# A minibinder against a teichoic acid biosynthesis protein

The target, a teichoic acid biosynthesis protein from Bacilli: MGRIKVTINAEYIDNKLTAFGKSIEFKNKIVELKENDNCLFVRLLVVPGQELNENTLSNVYAINKLGEIQWQIKNVAPKGNNVYICAPLVGMDIEENDLFVTDFMGRRFEVNQENGELNQVRIVK

The starting binder, 93 residues long: SRVRRALRRLIRKVQAAIDANLGTAEEVKRPLRSIARDIRKIEKIASPKSRRRLRKLRRAILRAVANDKASAEELHADLSFIKLLLQLIAAQD

Modelled complex:
Amino acid sequence: MGRIKVTINAEYIDNKLTAFGKSIEFKNKIVELKENDNCLFVRLLVVPGQELNENTLSNVYAINKLGEIQWQIKNVAPKGNNVYICAPLVGMDIEENDLFVTDFMGRRFEVNQENGELNQVRIVK
Amino acid sequence: SRVRRALRRLIRKVQAAIDANLGTAEEVKRPLRSIARDIRKIEKIASPKSRRRLRKLRRAILRAVANDKASAEELHADLSFIKLLLQLIAAQD
């Protein structure tokens, strides 16, 4: 059974994405694209020397089929966790149409594709 | 404290690696390996809480070094985060 894949002209140079007949310029260089049946996912470089905060560490965006940003990932500390330190997201993985991200510290998260919220998952090998 | 002084020296080493602005991934990986070795030395004298944090950071650095697909730009971003985390650990120790 063949999978229907979004094979349209999605390409990037530096910080500019061209997809679905639209252009988006991000604040930082694009370093990874992934796609599932619904969206294109874009991971940005976390810029050396830039202030590191929840916004700059939320370096993944979902682009819908209209070429519009649907959400920015919410790489934020879990509520009530005062010792949690957010880390840059360094990888994306699509498993059965679900998006997972991994941060620099090796934590893995399932991404809520409606709003970009993260739920940390335990990696079982 | 002895641990805090060692962390401050390591932070200066990380800053020197940032300032060097090395142009290839392999060039940036060399100071990253050196930073990981220094972290292991500090782990030996750190409190249990700081030791666990340092061990996780060292493992993250070694994963970055092992990643053949990492660009120099991504490794420079990693150095910036490493500096921040070491500063936080030093402040809490």
């Amino acid at each position: 059974m063949g999978r229907i894949k979004v094979t349209i002209n999605a390409e990037y140079i530096d910080n500019k994405l061209t997809a679905f007949g639209k252009s988006i310029e991000f604040k930082n260089k694009i370093v990874e694209l992934k796609e599932n049946d619904n969206c294109l996912f874009v991971r940005l470089l976390v810029v050396p020397g830039q202030e590191l905060n929840e916004n700059t560490l939320s370096n993944v965006y979902a682009i819908n089929k209209l070429g519009e940003i649907q959400w920015q990932i919410k790489n934020v500390a879990p509520k009530g966790n005062n010792v949690y330190i957010c880390a840059p997201l360094v990888g994306m993985d699509i498993e059965e149409n679900d998006l997972f991200v991994t941060d620099f510290m090796g934590r893995r998260f399932e991404v809520n594709q409606e709003n970009g919220e993260l739920n940390q998952v335990r990696i079982v090998k | 404290s002895r641990v805090r002084r060692a962390l401050r020296r390591l932070i200066r080493k990380v800053q020197a690696a940032i300032d060097a602005n090395l142009g290839t991934a392999e060039e940036v990986k060399r100071p990253l390996r050196s930073i990981a070795r220094d972290i292991r030395k500090i782990e030996k004298i750190a409190s249990p809480k700081s030791r666990r944090r340092l061990r996780k950071l060292r493992r993250a650095i070694l994963r970055a070094v092992a990643n053949d697909k990492a660009s120099a730009e991504e490794l420079h971003a990693d150095l910036s985060f490493i500096k921040l985390l070491l500063q936080l650990i030093a402040a809490q120790d």

The site consists mostly of loops. Target Leu52, Ile85, Ala87, Pro88, Phe104 and Met105 form a hydrophobic patch around Phe81 of the binder's helix 4. On that helix, Glu73 and Glu74 make salt bridges with target Lys29 and Arg43, respectively. From helix 3, Ala60 rests against target Phe104 and Met105, while Arg63 hydrogen-bonds to their backbone.

All structures and binding outcomes here are computed predictions, and none has been measured. Each step makes replacements in the best design so far and is compared with it.

## The face of helices 3 and 4

Step 1. If L57A/F81I goes into the binder, is the complex more or less stable?

Result: Far less stable, by prediction. Binder Phe81 covers the hydrophobic patch, while Leu57 on helix 3 only grazes it. The variant cannot be placed reliably. Losing the broad aromatic ring is a plausible cause, though alanine might also weaken the binder's own packing.

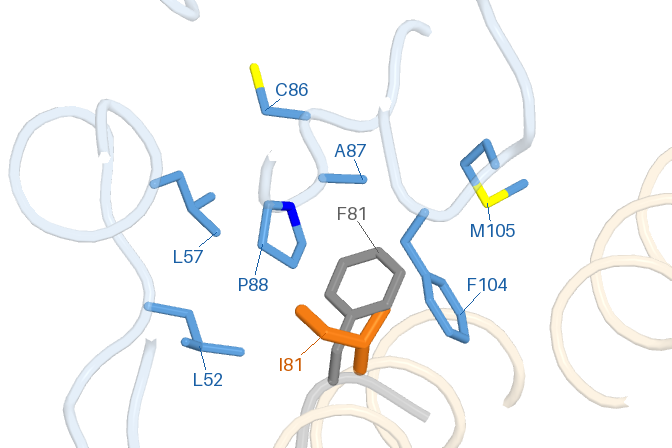
F81I near target Pro88, Phe104 and Met105, with the old side chain gray, the new one orange and target residues blue. In every panel, a dashed line is a polar contact in that particular model; the text counts only contacts that most of the models share.

Step 2. Would K56Y/A60F make the binder better?

Result: Probably not; it looks far worse. On helix 3, Lys56 skims target Met105 and Ala60 sits against target Phe104 and Met105. The variant docks differently, with Tyr56 on target Pro88, Val90 and Phe104, and Phe60 on target Val47, Pro48 and Leu52. The original arrangement may lack room for these rings.

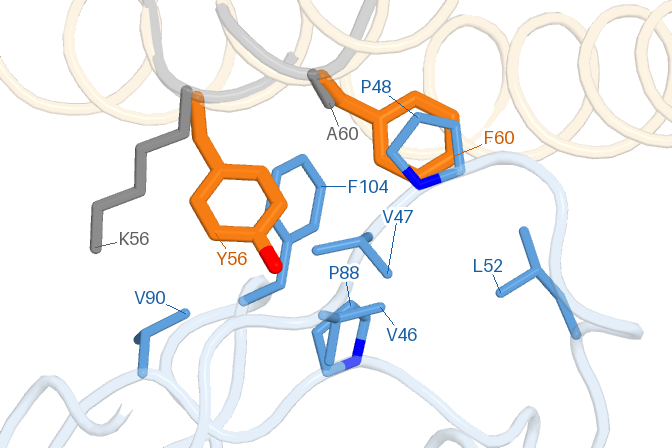
Overlay for K56Y/A60F, with target Pro48, Leu52, Pro88 and Phe104.

Step 3. Does the L57Q/L85F variant lose affinity for the target?

Result: Yes, predicted affinity drops sharply. Binder Leu85, on helix 4, lies against target Ile85 and Met105, while binder Leu57 hardly reaches the target. No dependable arrangement emerges afterward, so crowding by phenylalanine cannot be separated from the cost of a polar glutamine.

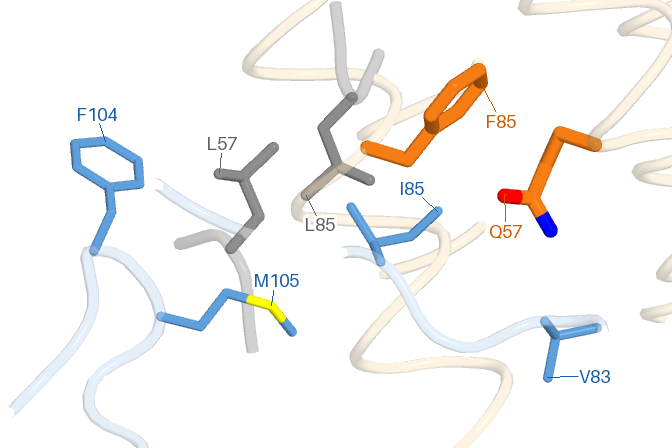
L57Q/L85F beside target Ile85, Phe104 and Met105.

Step 4. Does A66R/F81Y reduce how well the binder holds onto the target?

Result: No, the predicted hold becomes firmer, and both replacements are carried forward. Binder Tyr81 keeps the ring's contacts with target Ala87, Pro88, Phe104 and Met105, leaves Leu52 and Ile85, and hydrogen-bonds to the backbone of target Cys86. Position 66 on helix 3 has no lasting contact before or after. The added hydroxyl is thus the likelier contributor, although it is not tested alone.

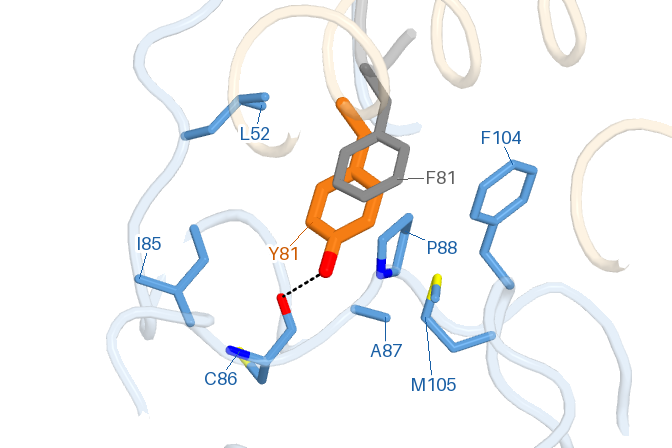
F81Y among target Cys86, Pro88, Phe104 and Met105.

## The flanks of the hydrophobic patch

Step 5. Does binding survive R63E/L88W intact?

Result: No, predicted binding weakens greatly. Binder Arg63 donates hydrogen bonds to the backbone of target Phe104 and Met105, and Leu88 on helix 4 touches target Val83. The variant's placement is uncertain. Glutamate cannot donate those bonds, and tryptophan may be too bulky.

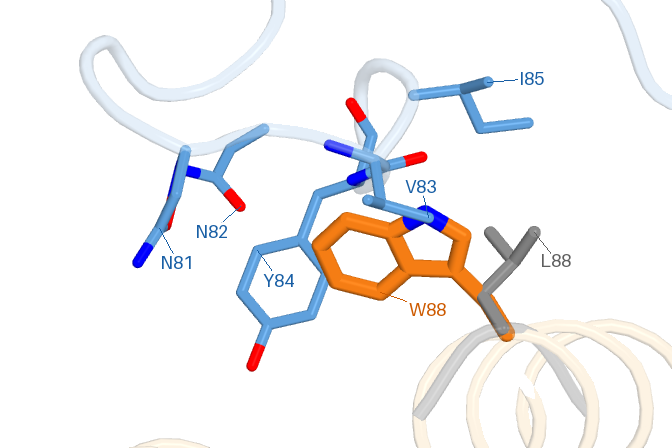
Overlay for L88W, with target Val83, Tyr84 and Ile85.

Step 6. With S80T/L85I in the binder, is the complex more or less stable?

Result: Less stable, in the model. On helix 4, Thr80 settles against target Pro48 and Leu52, which serine only brushes. Binder residue 85 trades target Tyr84 and Met105 for target Ile85, and binder Ala77 loses target Val46. Both new side chains branch close to the backbone, which may suit the helix poorly.

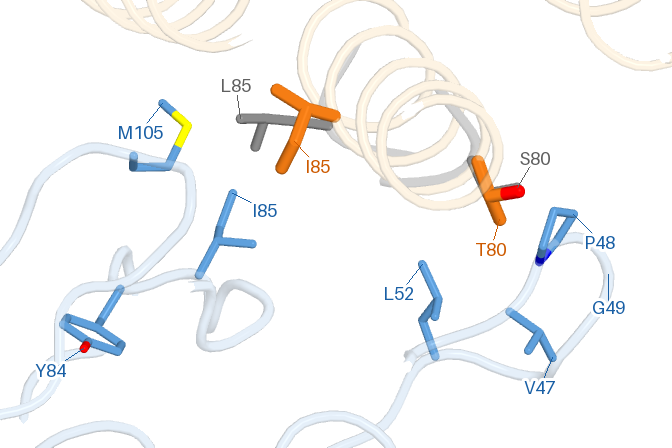
S80T/L85I with target Pro48, Leu52, Ile85 and Met105.

Step 7. Would R53Y/Q92I improve the binder?

Result: Probably not; it looks much worse. Arg53 on helix 3 hydrogen-bonds to target Asn81 and Asn82, and Gln92 on helix 4 meets target Val83. The variant sits differently, with Tyr53 on target Ile85, Ala87 and Phe104, and Ile92 also on Phe104. The more hydrophobic pair may draw the binder away from its earlier fit.

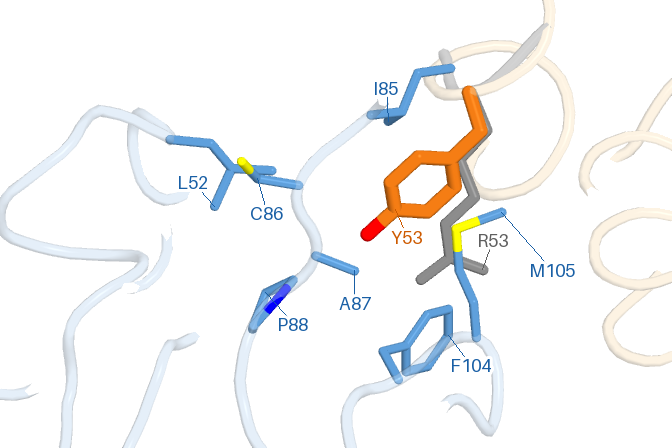
Overlay for R53Y, with target Ile85, Ala87 and Phe104.

Step 8. Does the E74K/Q92V variant lose affinity?

Result: Yes, a large loss is predicted. Binder Glu74 pairs with target Arg43, and binder Gln92 touches target Val83, but neither new residue keeps a stable contact. The binder shifts, and its Ala60 and Arg63 let go of target Met105. Repulsion between lysine and arginine could contribute.

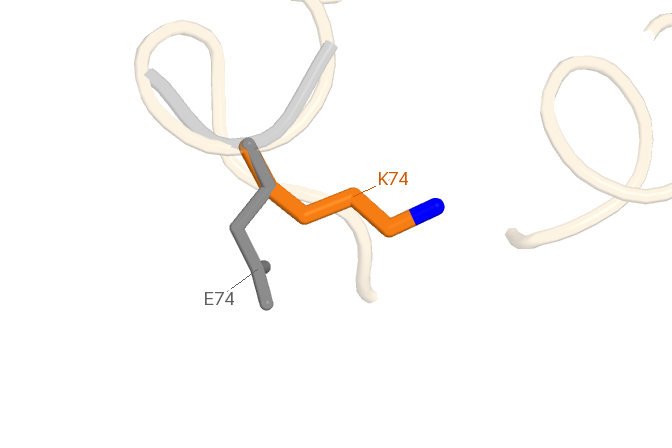
Overlay for E74K, with no target residue near enough to draw.

Step 9. Does Y81I/Q92M loosen the binder's hold?

Result: Yes, the modelled hold is greatly reduced. Binder Ile81 retains only target Pro88 and Phe104 and lacks tyrosine's hydrogen bond, while binder Met92 adds target Ile85 to its Val83 contact. The binder moves and loses the salt bridge to target Arg43. As in step 1, isoleucine seems a poor substitute for the ring.

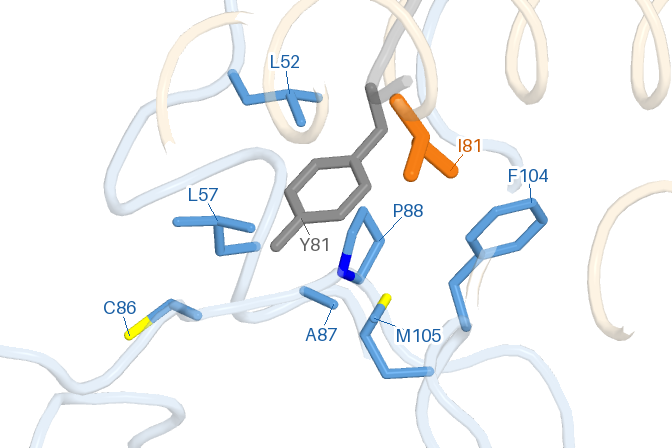
Y81I near target Cys86, Pro88 and Phe104.

## The rim of the site

Step 10. Does binding survive L32F/H76V intact?

Result: Yes, and it is predicted to improve, so both replacements stay. On helix 4, Val76 touches target Pro48 as histidine does, while position 32 on helix 2 has no persistent target contact either way. Binder Glu73 and Glu74 gain packing against target Lys29 and Val31, respectively, though binder Ala77 loses target Val46. Valine may suit the nonpolar proline, or phenylalanine may adjust the fold.

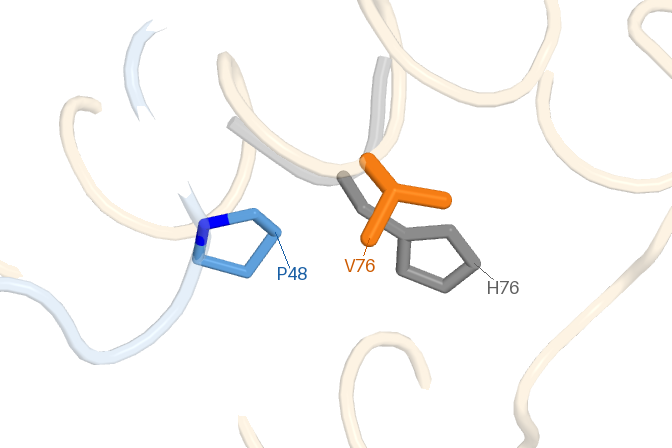
H76V beside target Pro48.

Step 11. If R63K/E74F goes in, is the complex more or less stable?

Result: Much less stable, by prediction. Binder Arg63 bonds to the backbone of target Phe104, and binder Glu74 engages target Val31, Leu45 and Arg43. The new contacts cannot be trusted, but phenylalanine cannot form a salt bridge, and lysine may not reproduce arginine's hydrogen-bond geometry.

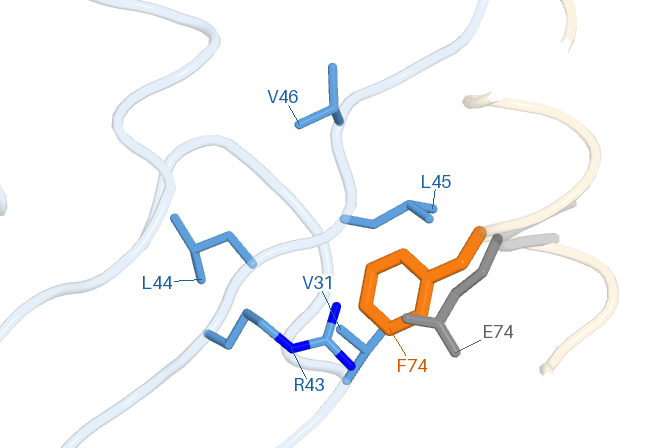
Overlay for E74F, with target Val31, Arg43 and Leu45.

Step 12. Would R53E/A70V make the binder better?

Result: Probably not; it looks about the same and is not kept. Binder Arg53 bonds to target Asn82 and touches Val83, whereas Glu53 hydrogen-bonds to target Tyr84. Binder loop position 70 makes no lasting contact in either form. One polar attachment appears to compensate for another.

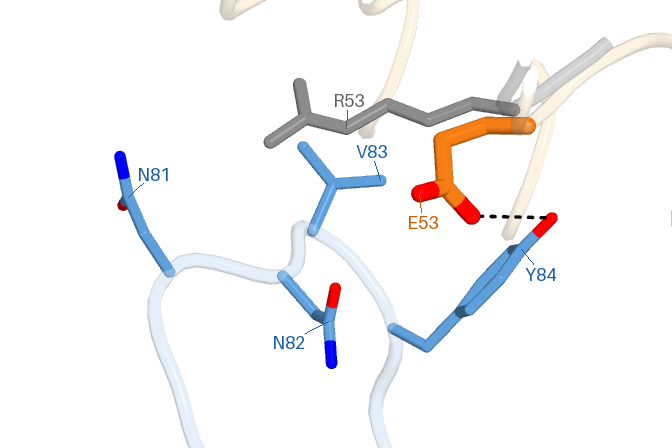
R53E near target Asn82, Val83 and Tyr84.

Step 13. Does the A60M/S80Y variant lose affinity?

Result: Yes, computed affinity falls steeply. Binder Ala60 lies against target Phe104 and Met105, and binder Ser80 just reaches target Pro48, Gly49 and Leu52. The variant finds no convincing placement. Both replacements add bulk where space may be short, echoing step 2 for position 60.

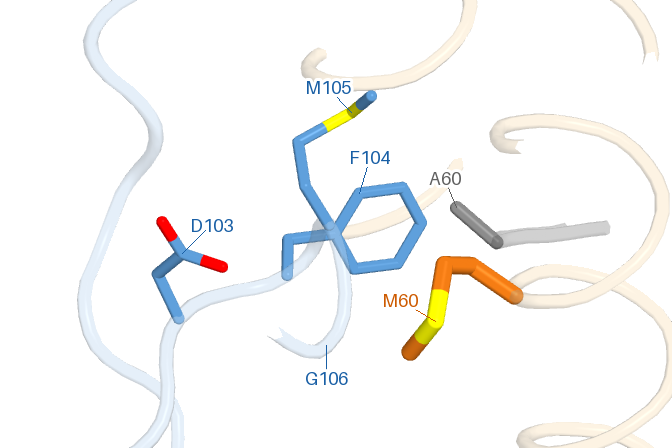
A60M beside target Phe104, Met105 and Gly106.

## Along helix 4 from its acidic end

Step 14. Does R66N/E73R reduce the binder's hold on the target?

Result: Yes, the expected hold is far weaker. Binder Arg66 has no regular partner on the target, but binder Glu73 pairs with target Lys29 and touches Leu45. Although the variant's position is unresolved, putting a positive charge opposite that lysine is the likelier problem.

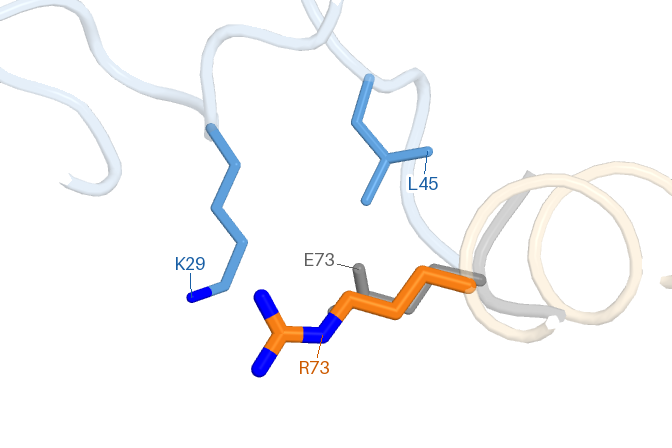
E73R with target Lys29 and Leu45.

Step 15. Does binding come through E74R/S80D intact?

Result: No, it is predicted to weaken severely, with no reliable docking. Arginine replaces the binder glutamate that pairs with target Arg43, and aspartate puts a charge where serine borders nonpolar target Pro48 and Leu52. Either mismatch could be responsible.

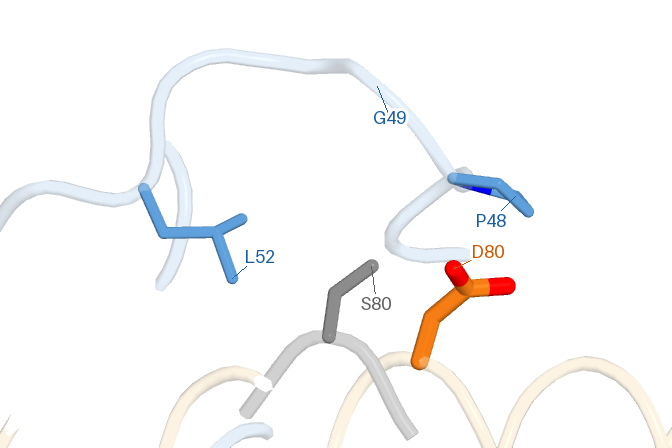
S80D near target Pro48, Gly49 and Leu52.

Step 16. Would E74L/Y81H leave the complex more or less stable?

Result: Far less stable, in the model. Binder Leu74 loses glutamate's contacts, including the salt bridge. Binder His81 touches only target Val46 and Pro88, giving up the Cys86 hydrogen bond and most of the patch as the binder shifts. The missing charge and the smaller, more polar ring may both matter.

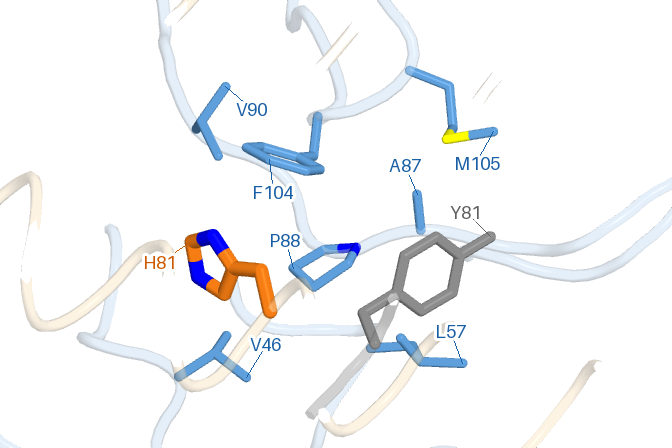
Y81H among target Val46, Pro88 and Phe104.

Step 17. Would A77G/L88K make the binder better?

Result: Probably, yes, and both replacements are kept. Binder Gly77, like alanine, only skims target Val46 and Pro48. Binder Lys88 keeps leucine's contact with target Val83 and adds Ile85, while binder Ser80 now rests on target Pro48. Glycine may let the helix approach more closely, and lysine's long stem can cover nonpolar surface with its charge in water. Their contributions are not separated.

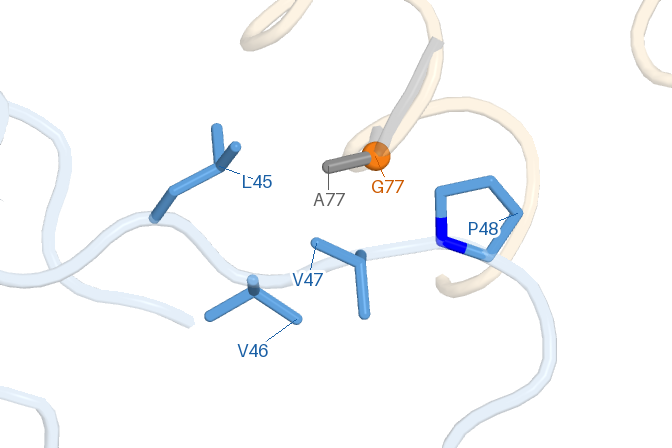
A77G beside target Leu45, Val46 and Pro48.

Step 18. Does the E74P/D78G variant lose affinity?

Result: Yes, much of the predicted affinity is lost. Binder residue 74 leaves target Val31, Arg43 and Leu45 for Val90, and binder Gly78 scarcely reaches target Phe104, which aspartate lies against. The binder slides, so its Glu73 takes over target Arg43 and its Arg63 loses backbone hydrogen bonds. Proline and glycine may also unsettle the helix.

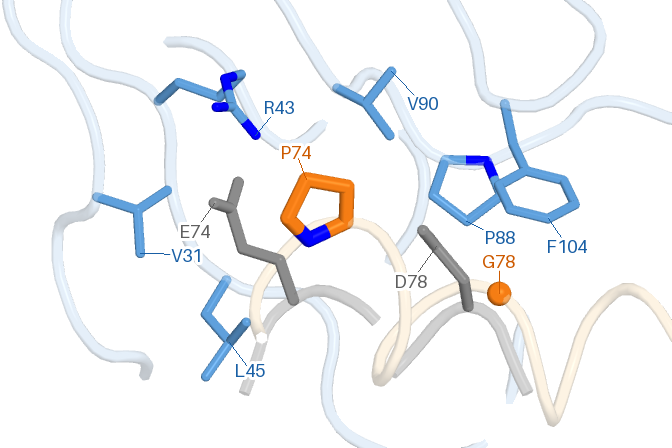
E74P/D78G with target Arg43, Val90 and Phe104.

## The whole interface

The best design overall carries L32F/A66R/H76V/A77G/F81Y/L88K. It is predicted to bind far better than the starting design, and its interface is modelled with confidence.

Its sequence: SRVRRALRRLIRKVQAAIDANLGTAEEVKRPFRSIARDIRKIEKIASPKSRRRLRKLRRAILRAVRNDKASAEELVGDLSYIKLLLQKIAAQD

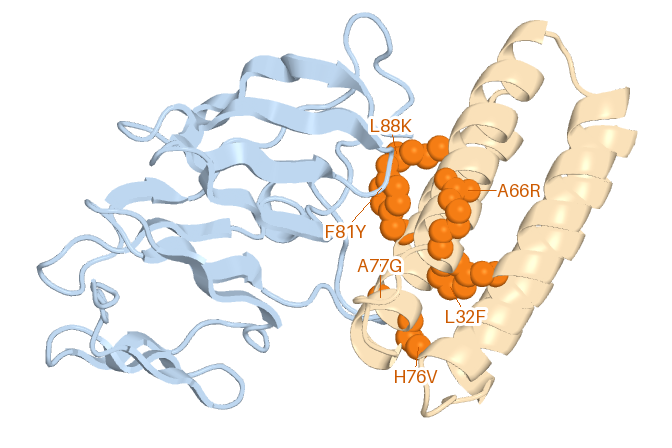
The final complex, with the target pale blue, the binder pale orange and side chains that differ from the start as orange spheres.

Because replacements come in pairs, preferences at single positions are inferences. At the center, the predictions favor a large aromatic ring at binder position 81. Tyrosine covers target Ala87, Pro88, Phe104 and Met105 and bonds to the target backbone, at Ile85 in the final design. Binder Ile82, Leu84 and Leu85 extend this hydrophobic contact.

Around it, the predictions favor glutamates at binder positions 73 and 74, facing target Lys29 and Arg43, and arginine at 63, bonding to the backbone of target Phe104, Val124 and Lys125. Small residues suit binder positions 60, 77 and 80. Valine at 76 fits against target Pro48, and lysine at 88 against target Val83 and Ile85. Binder position 53 appears to accept either charge.

The predictions argue against removing or reversing the acidic charges on helix 4, shrinking the central ring, replacing binder Arg63, or adding bulky hydrophobic residues to the contact face of helix 3.